Q: What surface of the target does this nanobody cover? The target is a RING-type E3 ubiquitin transferase from Syncephalis pseudoplumigaleata, possibly a single domain of it.

Target: MTSSAGAADAHNQADSHKRRGNELYTAQRYEDAIREYSTAIIQNPRVIAYYTNRALCYQKLEAYAAMEQDCRRAIEIDQHSGK

Starting nanobody: QVQLVESGGGLVQAGGSLRLSCAASGRTSSIFAMGWFRQAQGKEREFVATILWAGGSTYYTNSVKGRFTISRDDATNTVYLQMNSLKPEDTAIYYCAANDGFGVTSFRNPDDYNYWGQGTQVTVSS

In silico complex, binder last:
């Protein structure tokens, strides 16, 4: 999937999607924000913030099962980080 | 705003048990995770345990796994830390902490927690 240079590009793209998701979340456009955070996750799947931000969107939409899945994923990532 | 109040600290002999409580009040609907940090004299504040509000997922530092259990009571917005098989190295001020979940980089990082209690002393004598 990625070389070292390709991973850096994917990381930059993922952060752009997170920033867009944050703007949409602030505008209370939660379904749109979820799409952006989901794209960020595809591009960089080991970033806790993408899952916690998406979980907050699911919370606002009362989609509690999806929220719980994202919470479990965030914990699992944190448990396996070197620090 | 969220206010956190700890209780349950004290002096206990090695091998003993204590249960810490942390009651949250205020804008408690904004809480995403609550947990415990501890600070021994002369050391940096370190992560002990956290529980995520949705689904109740828990996470512990390795040195307390199997001895400490974090739990919560939804009705009272209270988090508990049951500490069993206590050792002298568990001696510390224990702080309750909470975050709103937005932008969290690690549940082990105290900088990712927005709200803090005043702390409760736990002393384990040998």
């Amino acid at each position: 999937m990625t070389s070292s240079a390709g991973a850096a590009d994917a990381h930059n793209q993922a952060d752009s999607h997170k920033r867009r998701g944050n703007e949409l979340y602030t505008a209370q456009r939660y379904e749109d924000a979820i799409r952006e955070y989901s794209t960020a996750i595809i591009q960089n799947p080991r970033v806790i913030a993408y899952y916690t931000n998406r979980a907050l969107c699911y919370q606002k939409l009362e989609a509690y099962a999806a929220m719980e899945q994202d919470c479990r994923r965030a914990i699992e990532i944190d448990q396996h980080s070197g620090k | 705003q969220v206010q956190l109040v700890e209780s349950g600290g004290g002096l206990v002999q090695a091998g003993g048990s204590l249960r810490l409580s942390c009651a949250a009040s205020g804008r408690t609907s904004s809480i995403f995770a609550m947990g415990w940090f501890r600070q021994a004299q002369g050391k940096e504040r370190e992560f002990v345990a956290t529980i995520l509000w949705a689904g109740g997922s828990t996470y512990y530092t390795n040195s307390v796994k199997g001895r400490f259990t974090i739990s919560r009571d939804d009705a009272t917005n209270t988090v508990y830390l049951q500490m069993n098989s206590l050792k002298p190295e568990d001696t510390a001020i224990y702080y309750c902490a909470a975050n709103d979940g937005f932008g969290v980089t690690s549940f082990r990082n105290p900088d990712d927690y927005n709200y803090w209690g005043q702390g409760t002393q736990v002393t384990v004598s040998s």

A: It covers a mostly helical face, running from the target's N22 and Y25, across T52, L56, M67, C71 and I75, to D78 and Q79. Numbering is sequential along each chain, rather than by an antibody scheme. All structures and outcomes here are model predictions, with no experimental test behind them.

Q: Does T50R+R108K leave binding unchanged?

A: No, predicted binding drops sharply. The binder's T50 in CDR2 has no stable contact, while R108 in CDR3 forms a salt bridge to the target's D78 and a hydrogen bond to S81. The variant cannot be placed reliably, so neither change can be singled out.

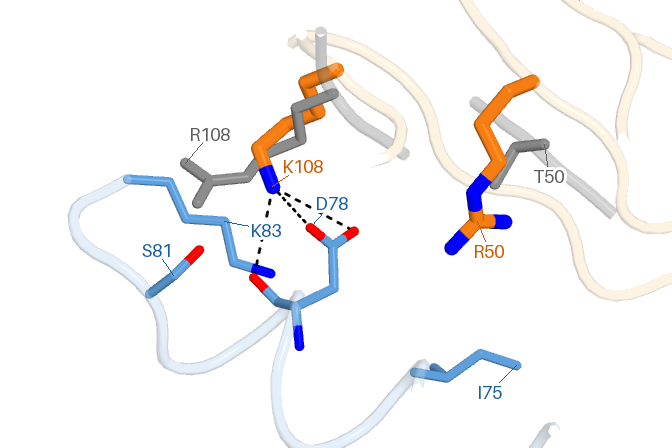
T50R+R108K near the target's I75, D78 and S81, with old side chains gray, new ones orange and target residues blue. Each close-up shows one of several predicted models, with close polar atoms joined by dashes; the text follows the consensus of the predictions, so the two can differ.

Q: Would F102P bind better or worse than the starting design?

A: Worse, by prediction. The binder's F102 in CDR3 lies against the target's N22, Y25, N53 and L56. No dependable pose emerges with proline, which probably covers less of that patch and constrains the loop.

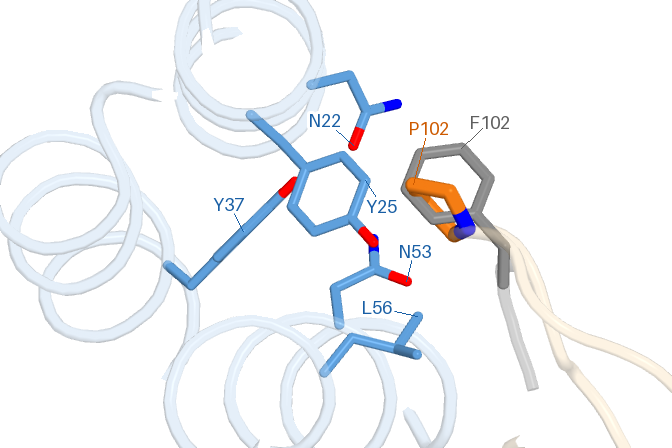
F102P beside the target's N22, Y25, N53 and L56.

Q: I'm thinking about T58S+Y59R+S106D. Worth it?

A: Probably not; binding is predicted to fall. In CDR2, position 58 only grazes the target either way, and R59 gains a salt bridge to the target's D78 but gives up tyrosine's contact with I75. In CDR3, S106's hydrogen bond to that same D78 gives way to two neighboring negative charges, a plausible cost.

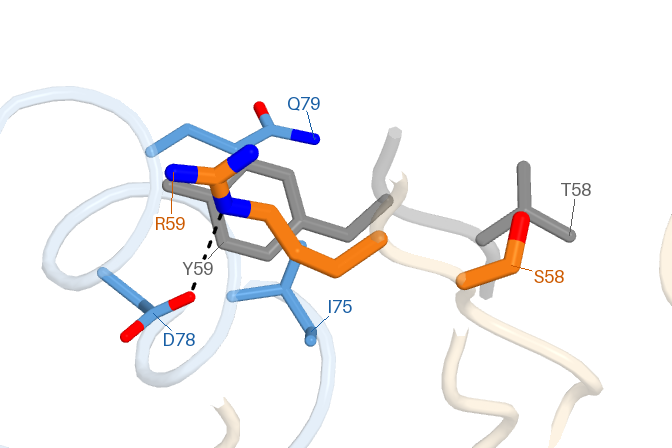
T58S and Y59R near the target's I75, D78 and Q79.

Q: Is the binder improved by T105S?

A: It appears not; predicted binding stays about the same. Either residue at this CDR3 position merely brushes the target's I48, so the methyl group seems dispensable. The binder's F107 picks up contact with the target's T52, but the starting design remains the current lead.

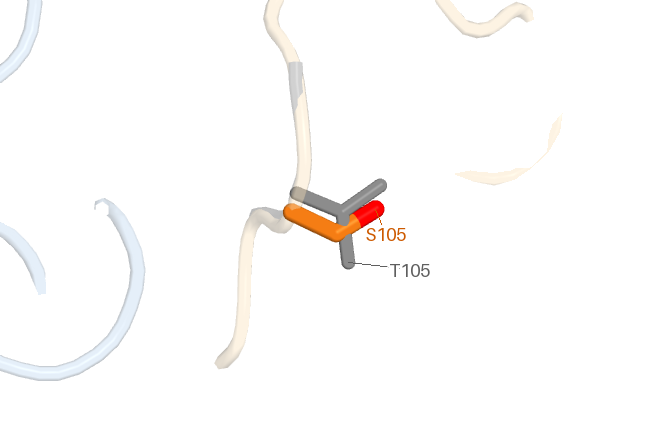
T105S, with no target residue close enough to be drawn.

Q: Does L52M+T105S leave binding unchanged?

A: No, predicted binding goes up, and this becomes the current lead. Since T105S alone is neutral, L52M in CDR2 is the likely cause. Methionine touches the target's C71 and I75 just as leucine does, but its flexible, unbranched chain may fit them better. The binder's Y59 also gains a hydrogen bond to the backbone of the target's Q79.

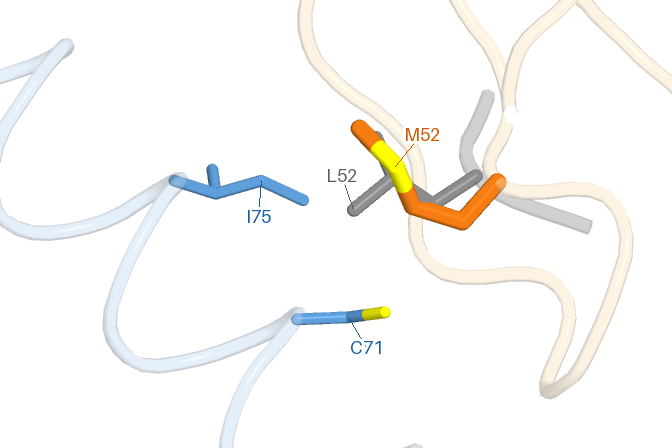
L52M against the target's C71 and I75.

Q: Would F102L+S106H bind better or worse than the current lead?

A: Far worse, by prediction. The binder's L102 keeps phenylalanine's partners, and H106 still hydrogen-bonds to the target's D78. Elsewhere, the binder's Y59 and G101 lose hydrogen bonds while I31 and V104 gain some. The fit seems to shift, though the contacts do not show which change is responsible.

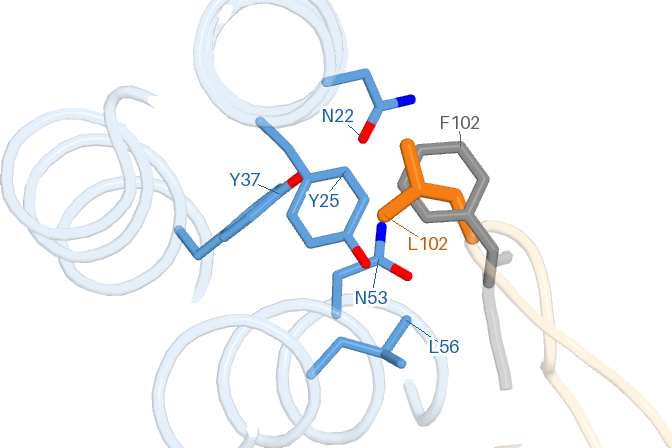
F102L beside the target's N22, Y25, N53 and L56.

Q: Is G55Y+G101V worth making?

A: Probably not; a large loss of binding is predicted. The binder's G55 in CDR2 skims the target's E68, and G101 in CDR3 makes a backbone hydrogen bond to the target's T52. The variant has no trustworthy pose. Either glycine may allow a tight approach or a turn that a larger residue cannot.

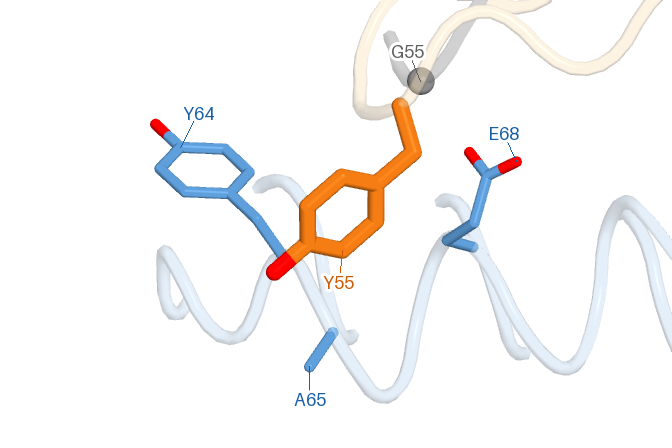
G55Y near the target's Y64, A65 and E68.

Q: Does M52W improve the binder?

A: It appears not; predicted binding worsens greatly. Tryptophan still meets the target's C71 and I75, but the binder's Y59 loses its hydrogen bond to the backbone of the target's D78. A site that takes leucine or methionine may be too tight for a rigid double ring.

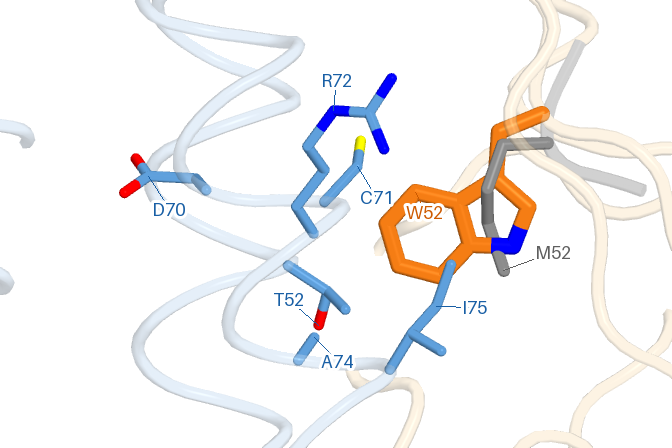
M52W among the target's C71, A74 and I75.

Q: Does Y59L+G103N+F107Y leave binding unchanged?

A: No, predicted binding rises, and all three are carried forward in the current lead. In CDR3, N103 keeps glycine's backbone bond to the target's N53 and adds side-chain hydrogen bonds to N22 and N53, amide pairing with amide. The binder's Y107 retains its backbone bond to the target's D78.

The binder's L59 rests on the target's D78 and Q79 without tyrosine's hydrogen bonds. Beside it, the binder's S57 now touches the target's I75, and T58 bonds to the backbone of Q79. This step cannot divide the credit.

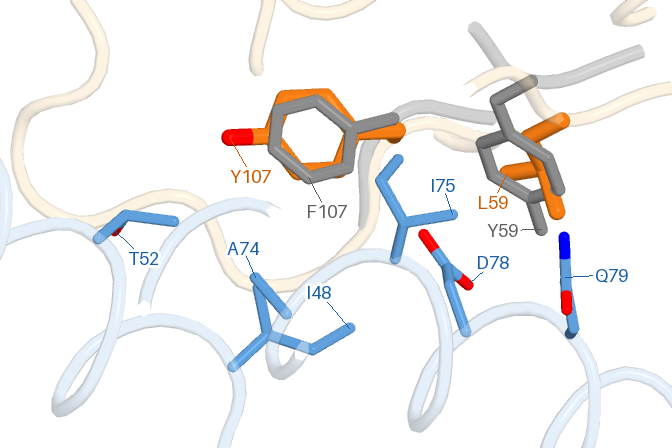
Y59L and F107Y around the target's T52, I75, D78 and Q79.

Q: Would F32H+G55K+N103Y bind better or worse than the current lead?

A: Much worse, according to the model, which finds no convincing pose. The binder's F32 in CDR1 sits on the target's largely hydrophobic A55, L56, M67 and C71, where histidine may be too polar. Replacing the binder's G55 and hydrogen-bonding N103 could also contribute.

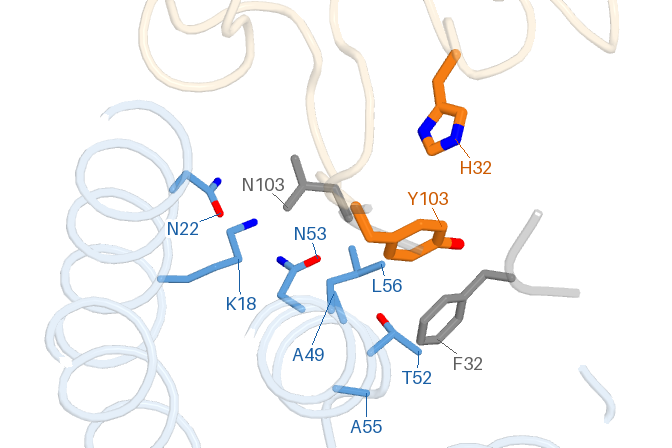
F32H and N103Y near the target's N22, N53, A55 and L56.

Q: What about R108V? Worth it?

A: Probably not; weaker binding is expected. The binder's R108 forms a salt bridge with the target's D78 and a hydrogen bond to its backbone. Short, uncharged valine hardly reaches it, and extra packing by the binder's Y107 apparently fails to compensate.

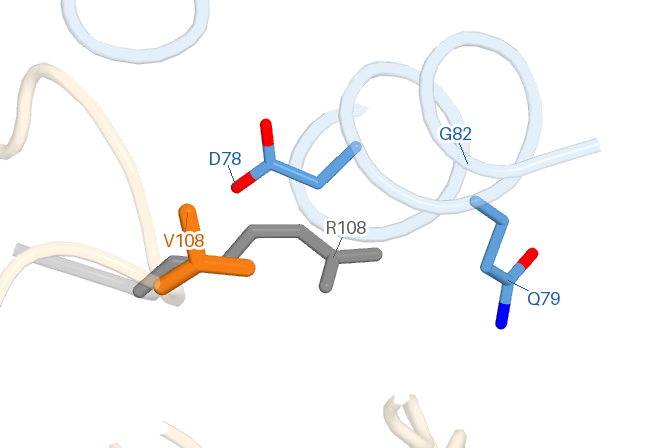
R108V near the target's D78, Q79 and G82.

Q: Is the binder improved by S57T+L59N?

A: It appears not; predicted binding falls steeply. The binder's T57 stays on the target's I75, while N59 keeps Q79 and trades D78 for I75. The salt bridge from the binder's R108 to the target's D78 disappears, so this CDR2 pair may disturb its CDR3 neighbor.

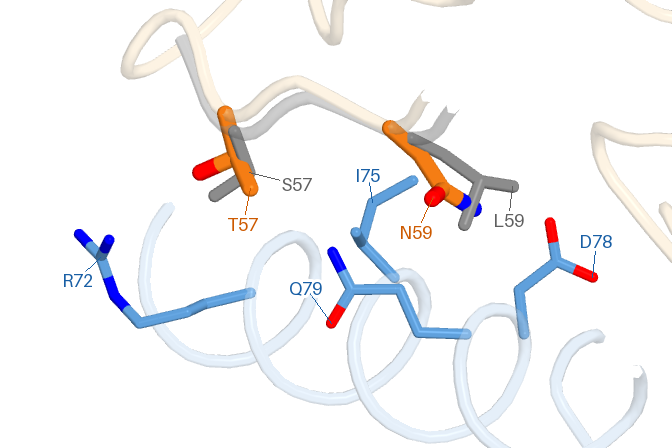
S57T+L59N beside the target's I75, D78 and Q79.

Q: Does F32W leave binding unchanged?

A: No, modelled binding goes down a long way. Tryptophan keeps phenylalanine's partners and also reaches the target's Q59. However, the binder's A54 leaves the target's M67, Y107 leaves the target's T52, and R108 loses its salt bridge. The larger ring probably pushes the binder out of position.

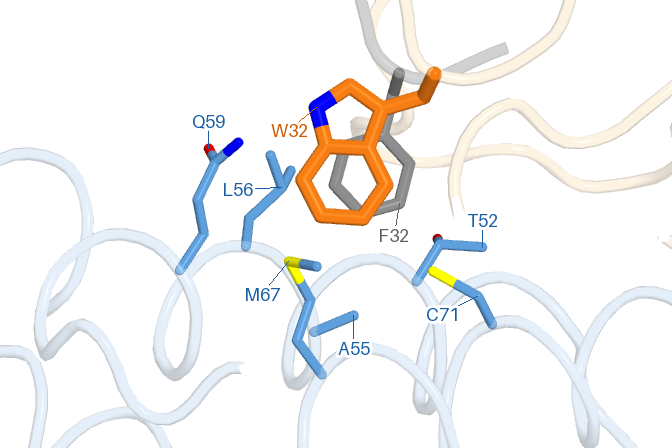
F32W against the target's A55, L56, Q59, M67 and C71.

Q: Would F32L+G55R+F102G bind better or worse than the current lead?

A: Far worse, by prediction, with no reliable placement. The binder loses both the ring on the target's A55, L56, M67 and C71 and the ring on N22, Y25, N53 and L56. Lost packing is a reasonable explanation, though the effect of G55R cannot be separated.

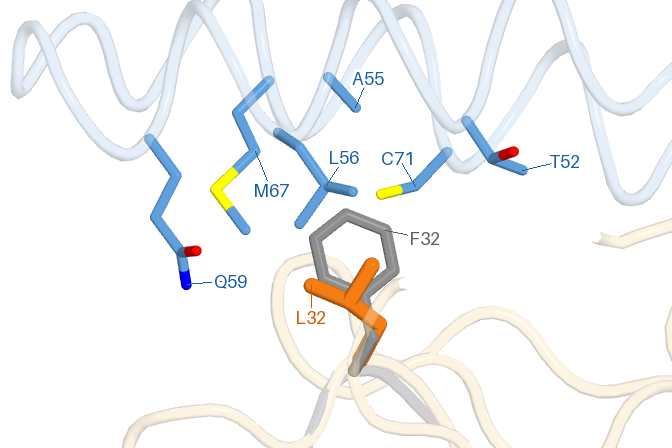
F32L, laid onto the earlier design's pose, near the target's A55, L56, M67 and C71.

Q: I'm considering F32Y+S57D+G101P. Worth it?

A: Probably not; binding is predicted to fall heavily, and the pose is uncertain. The binder's F32 gains a hydroxyl beside a hydrophobic patch, and S57, which touches the target's I75, becomes charged. Proline also removes the backbone NH at the binder's 101, where glycine bonds to the target's T52. Any of these could matter.

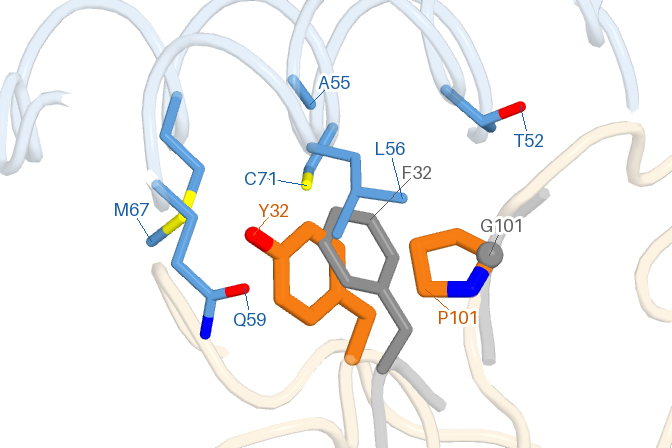
F32Y and G101P near the target's T52, A55, L56 and M67.

Q: Does A54V+G101T+R108D improve the binder?

A: It appears not; predicted binding is much worse, with no credible pose. Branched side chains replace the binder's A54, on the target's M67, and G101, by the target's T52. R108D swaps the salt-bridge partner of the target's D78 for a like charge. Crowding and repulsion are both possible.

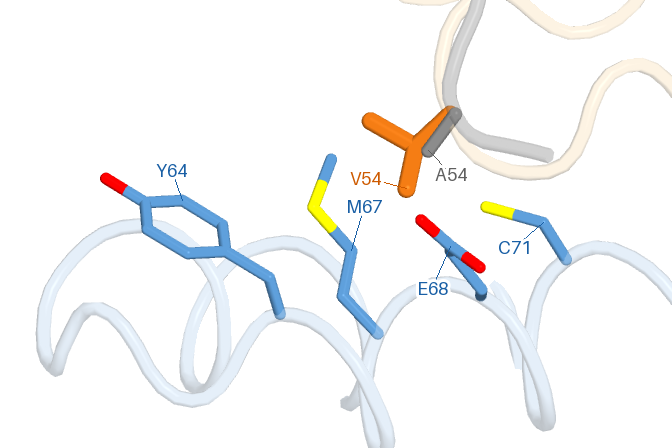
A54V, laid onto the earlier design's pose, near the target's M67, E68 and C71.

Q: Does Y107F leave binding unchanged?

A: No, predicted binding goes up, and this reversion becomes the current lead. Phenylalanine keeps the target's T52 and I75 and the backbone bond to D78, and adds I48. The binder's F32 also regains the target's T52. This largely nonpolar site seems to prefer a ring without a hydroxyl, which suggests that the earlier gain came from Y59L, G103N or both.

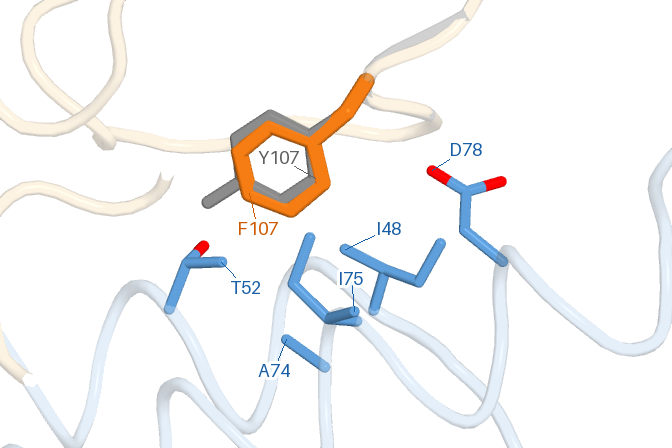
Y107F among the target's I48, T52, I75 and D78.

Q: Would F32Y+T58S bind better or worse than the current lead?

A: Much worse, by prediction. The binder's S58 preserves the backbone bond to the target's Q79, but Y32 loses the target's M67, and F107 loses I48. The new hydroxyl is the likelier culprit, though the pair is not separated.

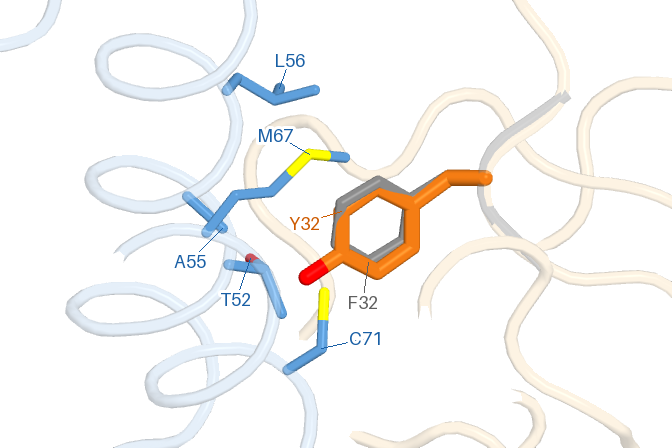
F32Y against the target's T52, A55, L56, M67 and C71.

Q: Is S29Y+N103Y worth making?

A: Probably not; a large drop in binding is expected. Position 29 in CDR1 scarcely touches the target's Q59 either way. The binder's Y103 loses asparagine's hydrogen bonds to the target's N22 and N53, and F107 comes off I48. Those lost bonds plausibly explain the drop, although S29Y may contribute.

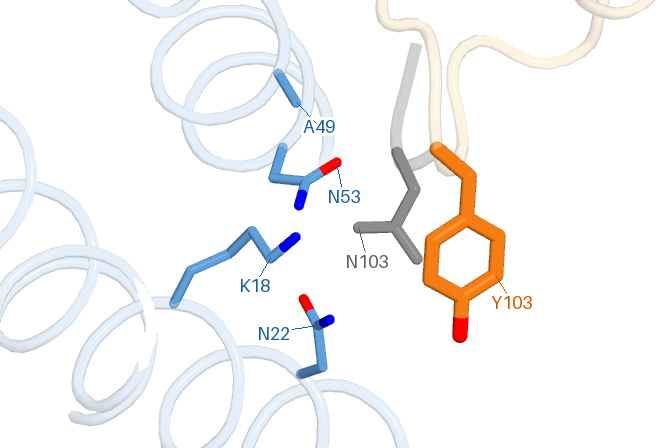
N103Y near the target's K18, N22, A49 and N53.

Q: Which design is best overall?

A: The one carrying L52M+Y59L+G103N+T105S, with position 107 back at phenylalanine. It is predicted to bind far better than the starting design, and its interface is modelled with confidence.

Final nanobody: QVQLVESGGGLVQAGGSLRLSCAASGRTSSIFAMGWFRQAQGKEREFVATIMWAGGSTLYTNSVKGRFTISRDDATNTVYLQMNSLKPEDTAIYYCAANDGFNVSSFRNPDDYNYWGQGTQVTVSS

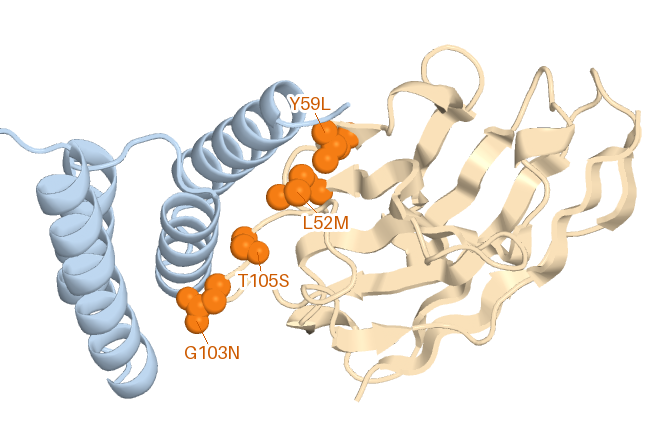
The whole final complex, with the target pale blue, the binder pale orange and side chains that differ from the start as orange spheres.

Q: What does this target want from a binder?

A: The predictions favor well-fitted hydrophobic side chains across the helices. That means phenylalanine at the binder's 32 for the target's A55, L56, M67 and C71, at 102 for the patch around Y25 and L56, and at 107 for I48, T52 and I75. Methionine at the binder's 52 suits the target's C71 and I75.

At the edges, they favor arginine at the binder's 108 and serine at 106 for the target's D78. Asparagine at 103, bonding to the target's N22 and N53, is favored together with leucine at the binder's 59. Position 105 accepts serine or threonine.

They argue against tryptophan at the binder's 32 or 52, tyrosine at 107, proline at 102 and removing the positive charge at 108. With less certainty, since these changes come only in combinations, they also discourage polar rings at the binder's 32, tyrosine at 103, acidic residues facing the target's D78, and replacing the binder's G55 or G101.